# Redesigning a minibinder against a Mycoplasmopsis ABM domain protein

The surface this binder covers is mostly helical, with leucines and small polar residues lying among charged lysines and glutamates. It belongs to an ABM domain-containing protein from Mycoplasmopsis, and the 83-residue minibinder meets it with its first two helices. All structures and binding effects here are model predictions, not experimental findings.

Target: MIYAIFRKVKIKLESKSIFEKTVSLWIDEVKKEEYNLSFDGYWVNDNTFIFMERWSTLEKYKKFAKKEEVILQWKSLAKYFSEEIKTYEGNTIC

Starting binder: SAAFYKALKDALDIQLAILRFLYSMADKEDKKELTKGMREQLDFMDEFEEEAAKGETEEIERKAVTFISKMTPFISYIAKKQQ

Modelled complex:
């Protein structure tokens, strides 16, 4: 079953410009992975951003997500977050 | 001073952004080296923030100057390989 991840974050006011200019670097890098089906990001208001990922399976996602380079890439992006509001993860049923 | 601390923090933020940019352009071998560099960068930035929270900025500011200087030739080396 396809595995979906939604991450909702708030972006620091002072970092919004650099975040917006550079977030696609990470998104585009992840989209090179064979088992990544989609990765999108969008603003839901002035400072709240959602990452949406779809992976072929939970196991393929977990194998990718535990790599040190992946953890470090997310840590680097997290320097721009004022808050990590919610993450929803799950297998799709349809 | 507060101004110098801010300048060092901004320099560390810029260095991180450069490392992220170089990673996106790098081949697999350079990505391995950049991962090591990014680990060092993020570890130092954590230390920098942690020590500043304790109010002991003079020593960490000196360490930051040294760290930034160390990372400059590494960044230059990787950037040249990507020409």
């Amino acid at each position: 079953m396809i595995y979906a991840i939604f991450r909702k974050v708030k972006i620091k006011l002072e970092s919004k410009s650099i975040f917006e200019k550079t977030v696609s670097l990470w998104i585009d890098e992840v989209k090179k992975e064979e088992y990544n089906l989609s990765f999108d990001g969008y603003w839901v208001n002035d400072n709240t951003f959602i990452f949406m990922e779809r992976w072929s399976t939970l196991e393929k996602y977990k194998k990718f997500a535990k790599k040190e380079e992946v953890i470090l890439q997310w840590k680097s992006l997290a320097k721009y977050f004022s808050e990590e509001i919610k993450t929803y993860e799950g297998n799709t049923i349809c | 001073s507060a101004a110098f601390y801010k300048a060092l923090k901004d320099a560390l933020d810029i260095q991180l952004a450069i490392l992220r940019f170089l990673y996106s352009m790098a081949d697999k071998e350079d990505k391995k080296e950049l991962t090591k560099g990014m680990r060092e960068q993020l570890d130092f930035m954590d230390e920098f923030e942690e020590e500043a929270a304790k109010g002991e900025t003079e020593e960490i500011e000196r360490k930051a100057v040294t760290f930034i200087s160390k990372m400059t030739p590494f960044i230059s080396y990787i950037a040249k390989k990507q020409q």

Each round makes one or more swaps in the baseline, the best design so far. Swaps always refer to binder residues.

## Round 1: R20S

R20, on helix 1, hydrogen-bonds to the target's T22 and S76 and rests against T22, S76 and L77. Engineered into the baseline, R20S is predicted to preserve binding, and the baseline stays. Serine only grazes the target, which suggests that arginine's hydrogen bonds bring little net benefit.

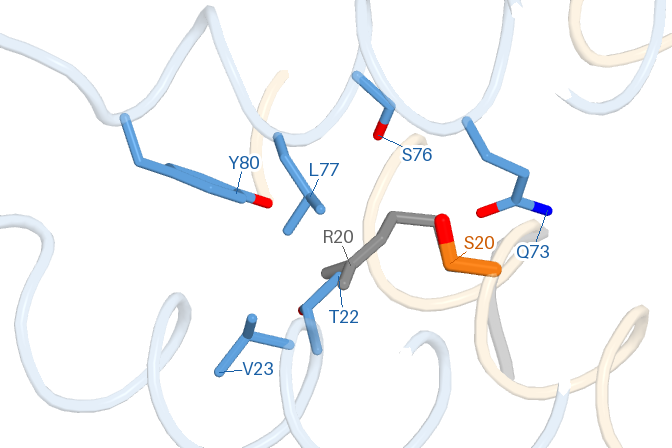
R20S near target T22, S76 and L77, with the old side chain in gray, the new one in orange and target residues in blue. These views use one predicted model apiece and draw its polar contacts as dashes; the description keeps to bonds found in a majority of the models.

## Round 2: L16F/E49N

L16, on helix 1, sits against target S76 and K79, while E49, on helix 2, forms a salt bridge with K79. The predicted outcome of L16F/E49N is a large loss of binding. The variant cannot be placed reliably on the target. The bulkier ring may not fit, or the missing charge may matter, but the pair cannot be separated.

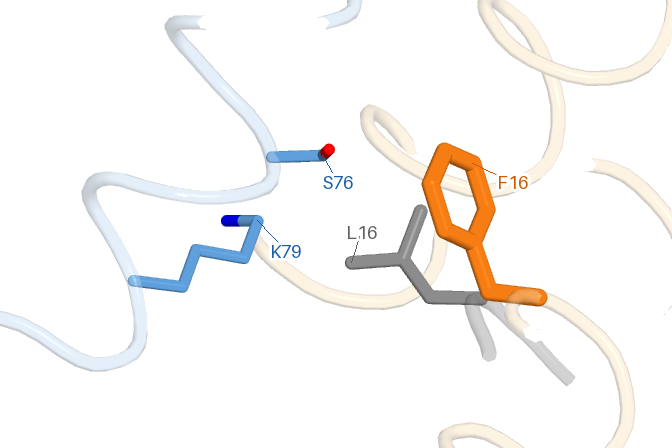
L16F beside target S76 and K79.

## Round 3: D13Y

D13, on helix 1, makes no lasting contact with the target. With D13Y, the design likely ranks above the baseline as a binder, and it takes over that role. Tyrosine lies against target K79 and Y80 and hydrogen-bonds to K12 and the backbone of K79, while binder M45 also settles against K79. The ring probably helps by covering surface that the short aspartate cannot reach.

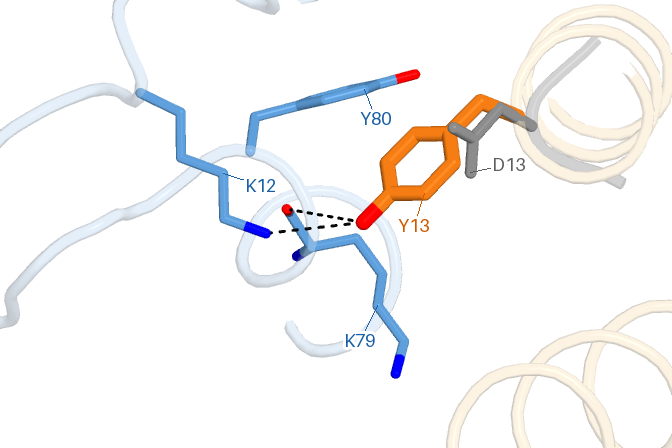
D13Y with target K12, K79 and Y80.

## Round 4: D46Q

D46, on helix 2, forms a salt bridge with target K79. What D46Q produces is much weaker predicted binding, so it is dropped. No dependable bound arrangement emerges. Glutamine can hydrogen-bond but is longer and neutral, so a short acid seems important beside this lysine.

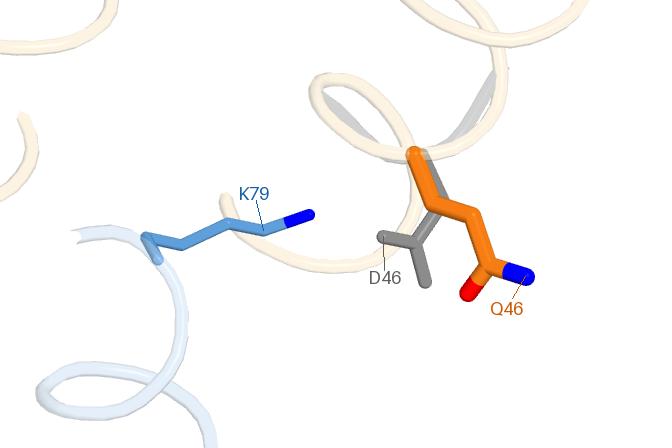
D46Q near target K79, with the variant laid onto the earlier design's pose.

## Round 5: F21I

The binder's F21, on helix 1, leans on target L25. As a result of F21I, predicted affinity increases, and the variant becomes the baseline. Isoleucine only brushes target K21 and L25, so the contacts do not explain the gain. A smaller hydrophobic group may simply fit more comfortably.

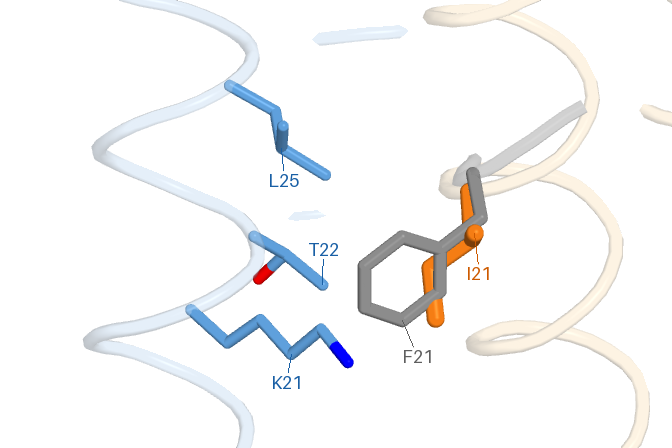
F21I next to target K21, T22 and L25.

## Round 6: D46G

D46 still pairs with the positive charge of target K79. The computed affinity of D46G comes out far behind the baseline, again without a trustworthy pose. Glycine can destabilize a helix, but helix-friendly glutamine fares badly too, making the lost charge the likelier shared cause.

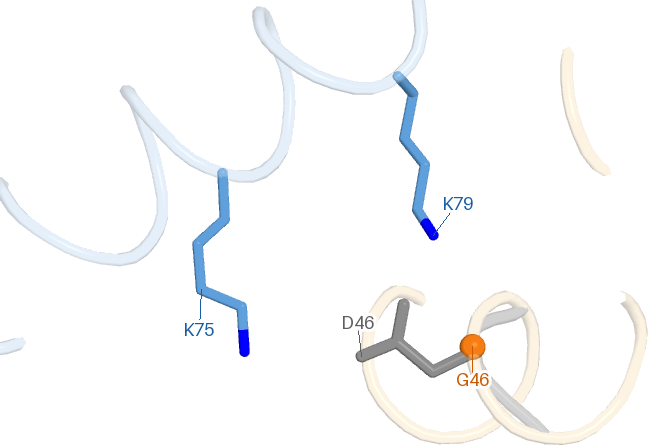
D46G near target K75 and K79, with the variant laid onto the earlier design's pose.

## Round 7: K31Y

K31, on helix 2, makes a salt bridge with target E29. Introduced into the baseline, K31Y is predicted to loosen binding and is set aside. Tyrosine hydrogen-bonds to E29, while binder T35 shifts from target E69 to E68 and binder M38 meets target S76. A neutral hydrogen bond apparently does not replace the charge pair.

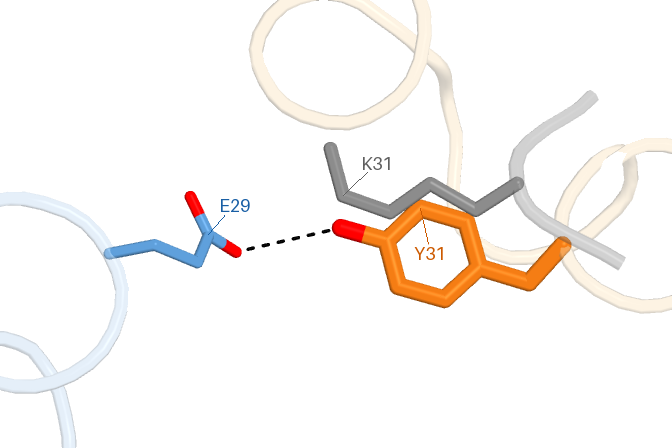
K31Y facing target E29.

## Round 8: Y23F

Y23, on helix 1, rests on target Q73. The modelled outcome of Y23F is essentially no change in binding, so tyrosine stays. Phenylalanine touches target E69 as well as Q73, and binder T35 picks up target E68. The hydroxyl looks dispensable.

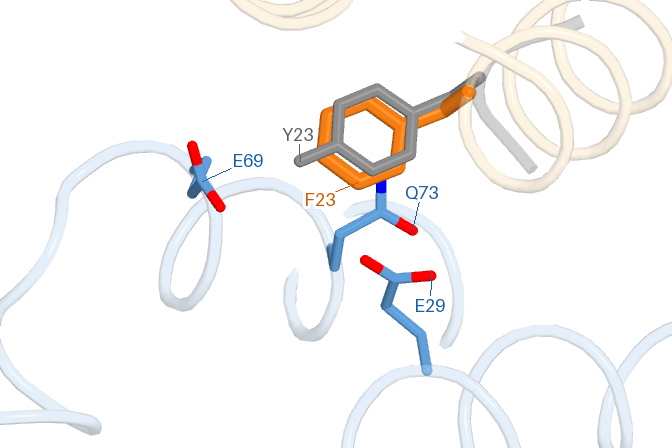
Y23F among target E29, E69 and Q73.

## Round 9: M45Q

M45, on helix 2, lies along target K79. With M45Q, the design likely ranks alongside the baseline as a binder, and methionine is kept. Glutamine hardly reaches K79, so this packing seems to be a minor contribution.

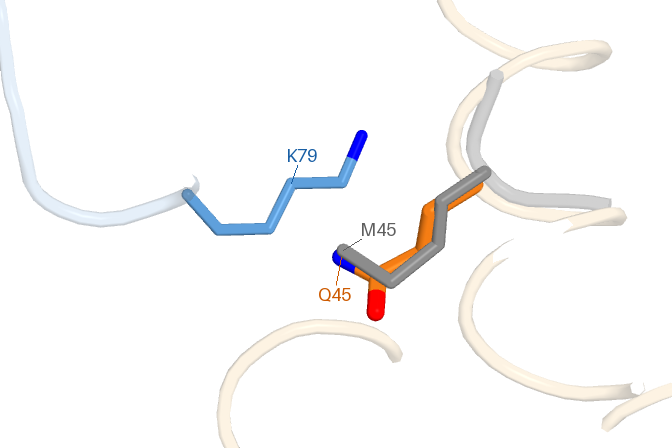
M45Q beside target K79.

## Round 10: M38E

M38, on helix 2, only skims target L72, Q73 and S76. What M38E produces is far weaker predicted binding, and it goes no further. Glutamate finds no stable partner on the target. Lost contact alone hardly explains such a drop; more plausibly, a charge is costly to shield from water beside this uncharged patch.

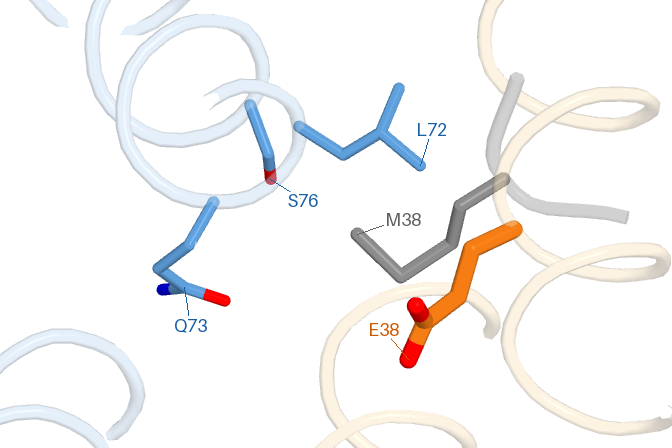
M38E near target L72, Q73 and S76.

## Round 11: L16V/E49W

L16 nestles against target S76 and K79, and E49 pairs with K79. As a result of L16V/E49W, predicted affinity decreases sharply, leaving the baseline in place. Valine keeps S76 but loses K79, tryptophan makes no consistent contact, and binder M38 meets target S76. Both swaps give up a hold on K79, a plausible cause, though neither is tested alone.

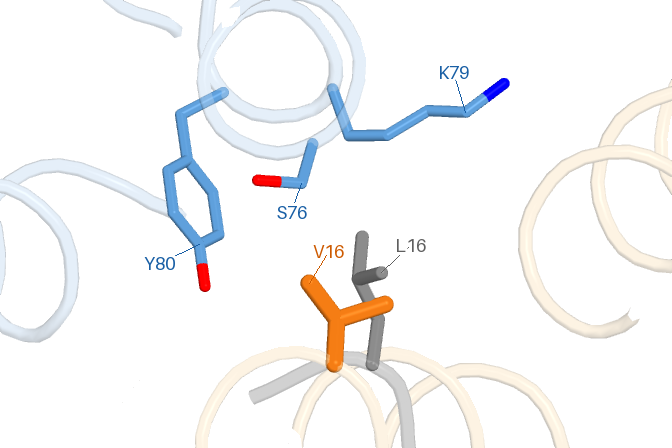
L16V with target S76, K79 and Y80.

## Round 12: A17S

A17, on helix 1, touches the target's I18. The predicted affinity of A17S comes out about even with the baseline, so alanine remains. Serine keeps that contact and adds a hydrogen bond to target Y80, which may only repay the cost of taking its hydroxyl out of water.

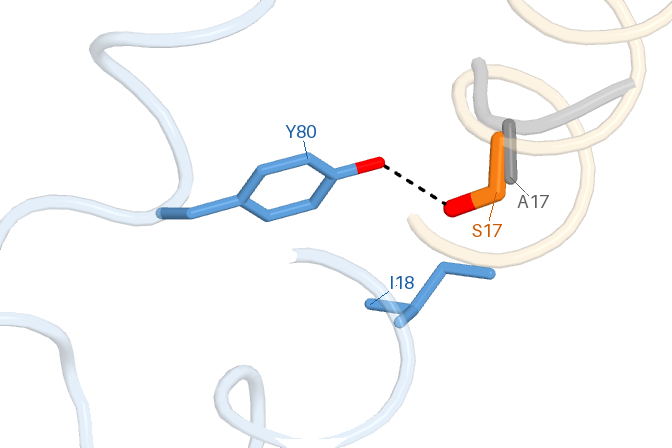
A17S near target I18 and Y80.

## Round 13: I18T/R20M

The binder's own I18, on helix 1, has no regular contact with the target. R20 hydrogen-bonds to target T22, Q73 and S76 and lies against T22, S76 and L77. Built into the baseline, I18T/R20M is predicted to tighten binding, and both swaps carry forward.

T18 also stays off the target. M20 keeps the packing without the hydrogen bonds, and binder T35 gains target E68. Methionine may fill this spot without the cost of burying a charge. That would fit the even result for serine, which sheds both charge and packing, but a contribution from I18T cannot be excluded.

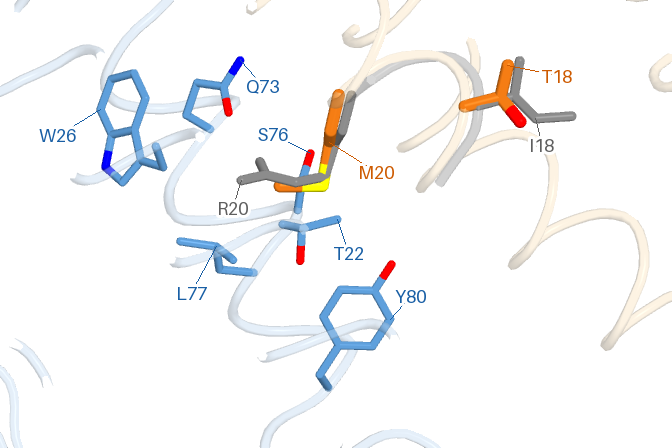
I18T/R20M, with target residues including T22, S76 and L77.

## Round 14: R39Y

R39, on helix 2, forms a salt bridge with target E68 and rests on L72. The predicted outcome of R39Y is a loss of binding, so arginine stays. Tyrosine keeps L72 but not E68, and binder T35 loses target E68 and E69. Binder Y13 gives up its bond to the target's K79 backbone, while Y13, L16 and A17 make new contacts with target Y80. These apparently cannot offset the missing salt bridge.

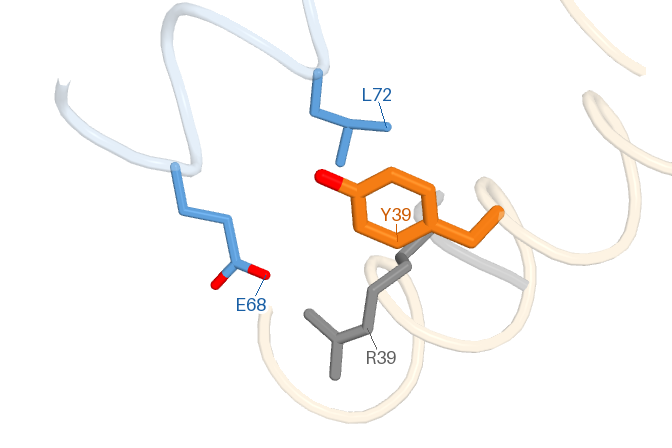
R39Y beside target E68 and L72.

## Round 15: S24A

S24, on helix 1, sits against target L25. With S24A, the design likely ranks level with the baseline as a binder, and serine is retained. Alanine makes the same contact, suggesting that either small side chain will do.

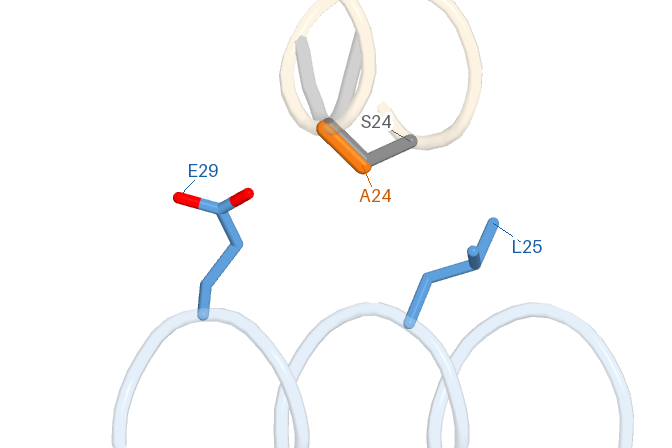
S24A near target L25 and E29.

## Round 16: S24L/L42P

S24 touches target L25, while L42, on helix 2, fits among target L72, K75, S76 and K79. What S24L/L42P produces is much weaker predicted binding, and neither swap is kept. The variant has no convincing bound pose. Proline probably disrupts the helix as well as removing leucine's packing, though the larger residue at 24 could also crowd the interface.

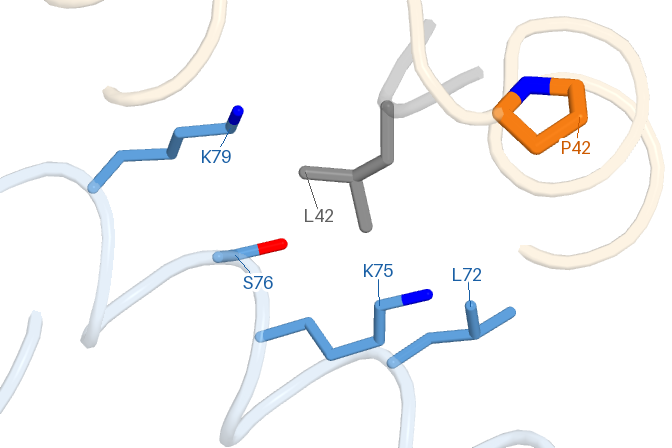
L42P near target L72, K75, S76 and K79, with the variant laid onto the earlier design's pose.

## The final design

The best design comes from round 13 and carries D13Y/I18T/R20M/F21I. It is predicted to bind far better than the start, with a confidently modelled interface.

Final binder: SAAFYKALKDALYIQLATLMILYSMADKEDKKELTKGMREQLDFMDEFEEEAAKGETEEIERKAVTFISKMTPFISYIAKKQQ

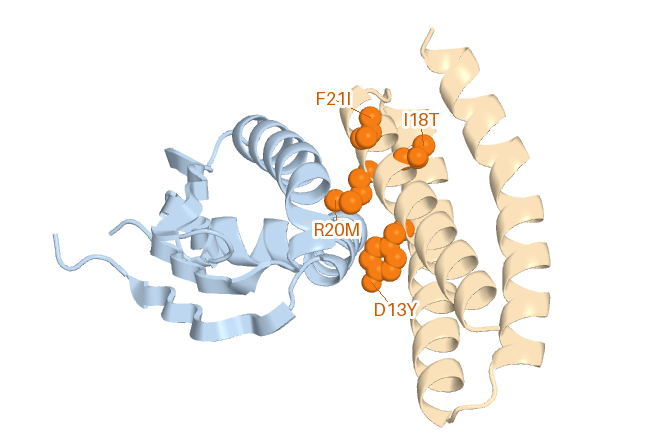
The final complex, with the target in pale blue, the binder in pale orange and side chains that differ from the start as orange spheres.

## What this target wants

The predictions favor complementary charges on helix 2: aspartate at 46 for target K79, lysine at 31 for target E29 and arginine at 39 for target E68. On helix 1, they favor tyrosine at 13 against target K79 and Y80, isoleucine over phenylalanine at 21 near target L25, and methionine at 20 against target T22, S76 and L77, at least alongside T18.

Binder L16, L42 and E49 all engage target K79 and look worth keeping, although they are only ever changed in pairs of swaps. Positions 17, 23, 24 and 45 tolerate the modest changes tried.

The predictions argue against neutralizing the salt bridges, placing an acid at 38 in place of methionine and, less directly, putting proline into helix 2. They favor close packing on the target's uncharged patch, with matching charges around it.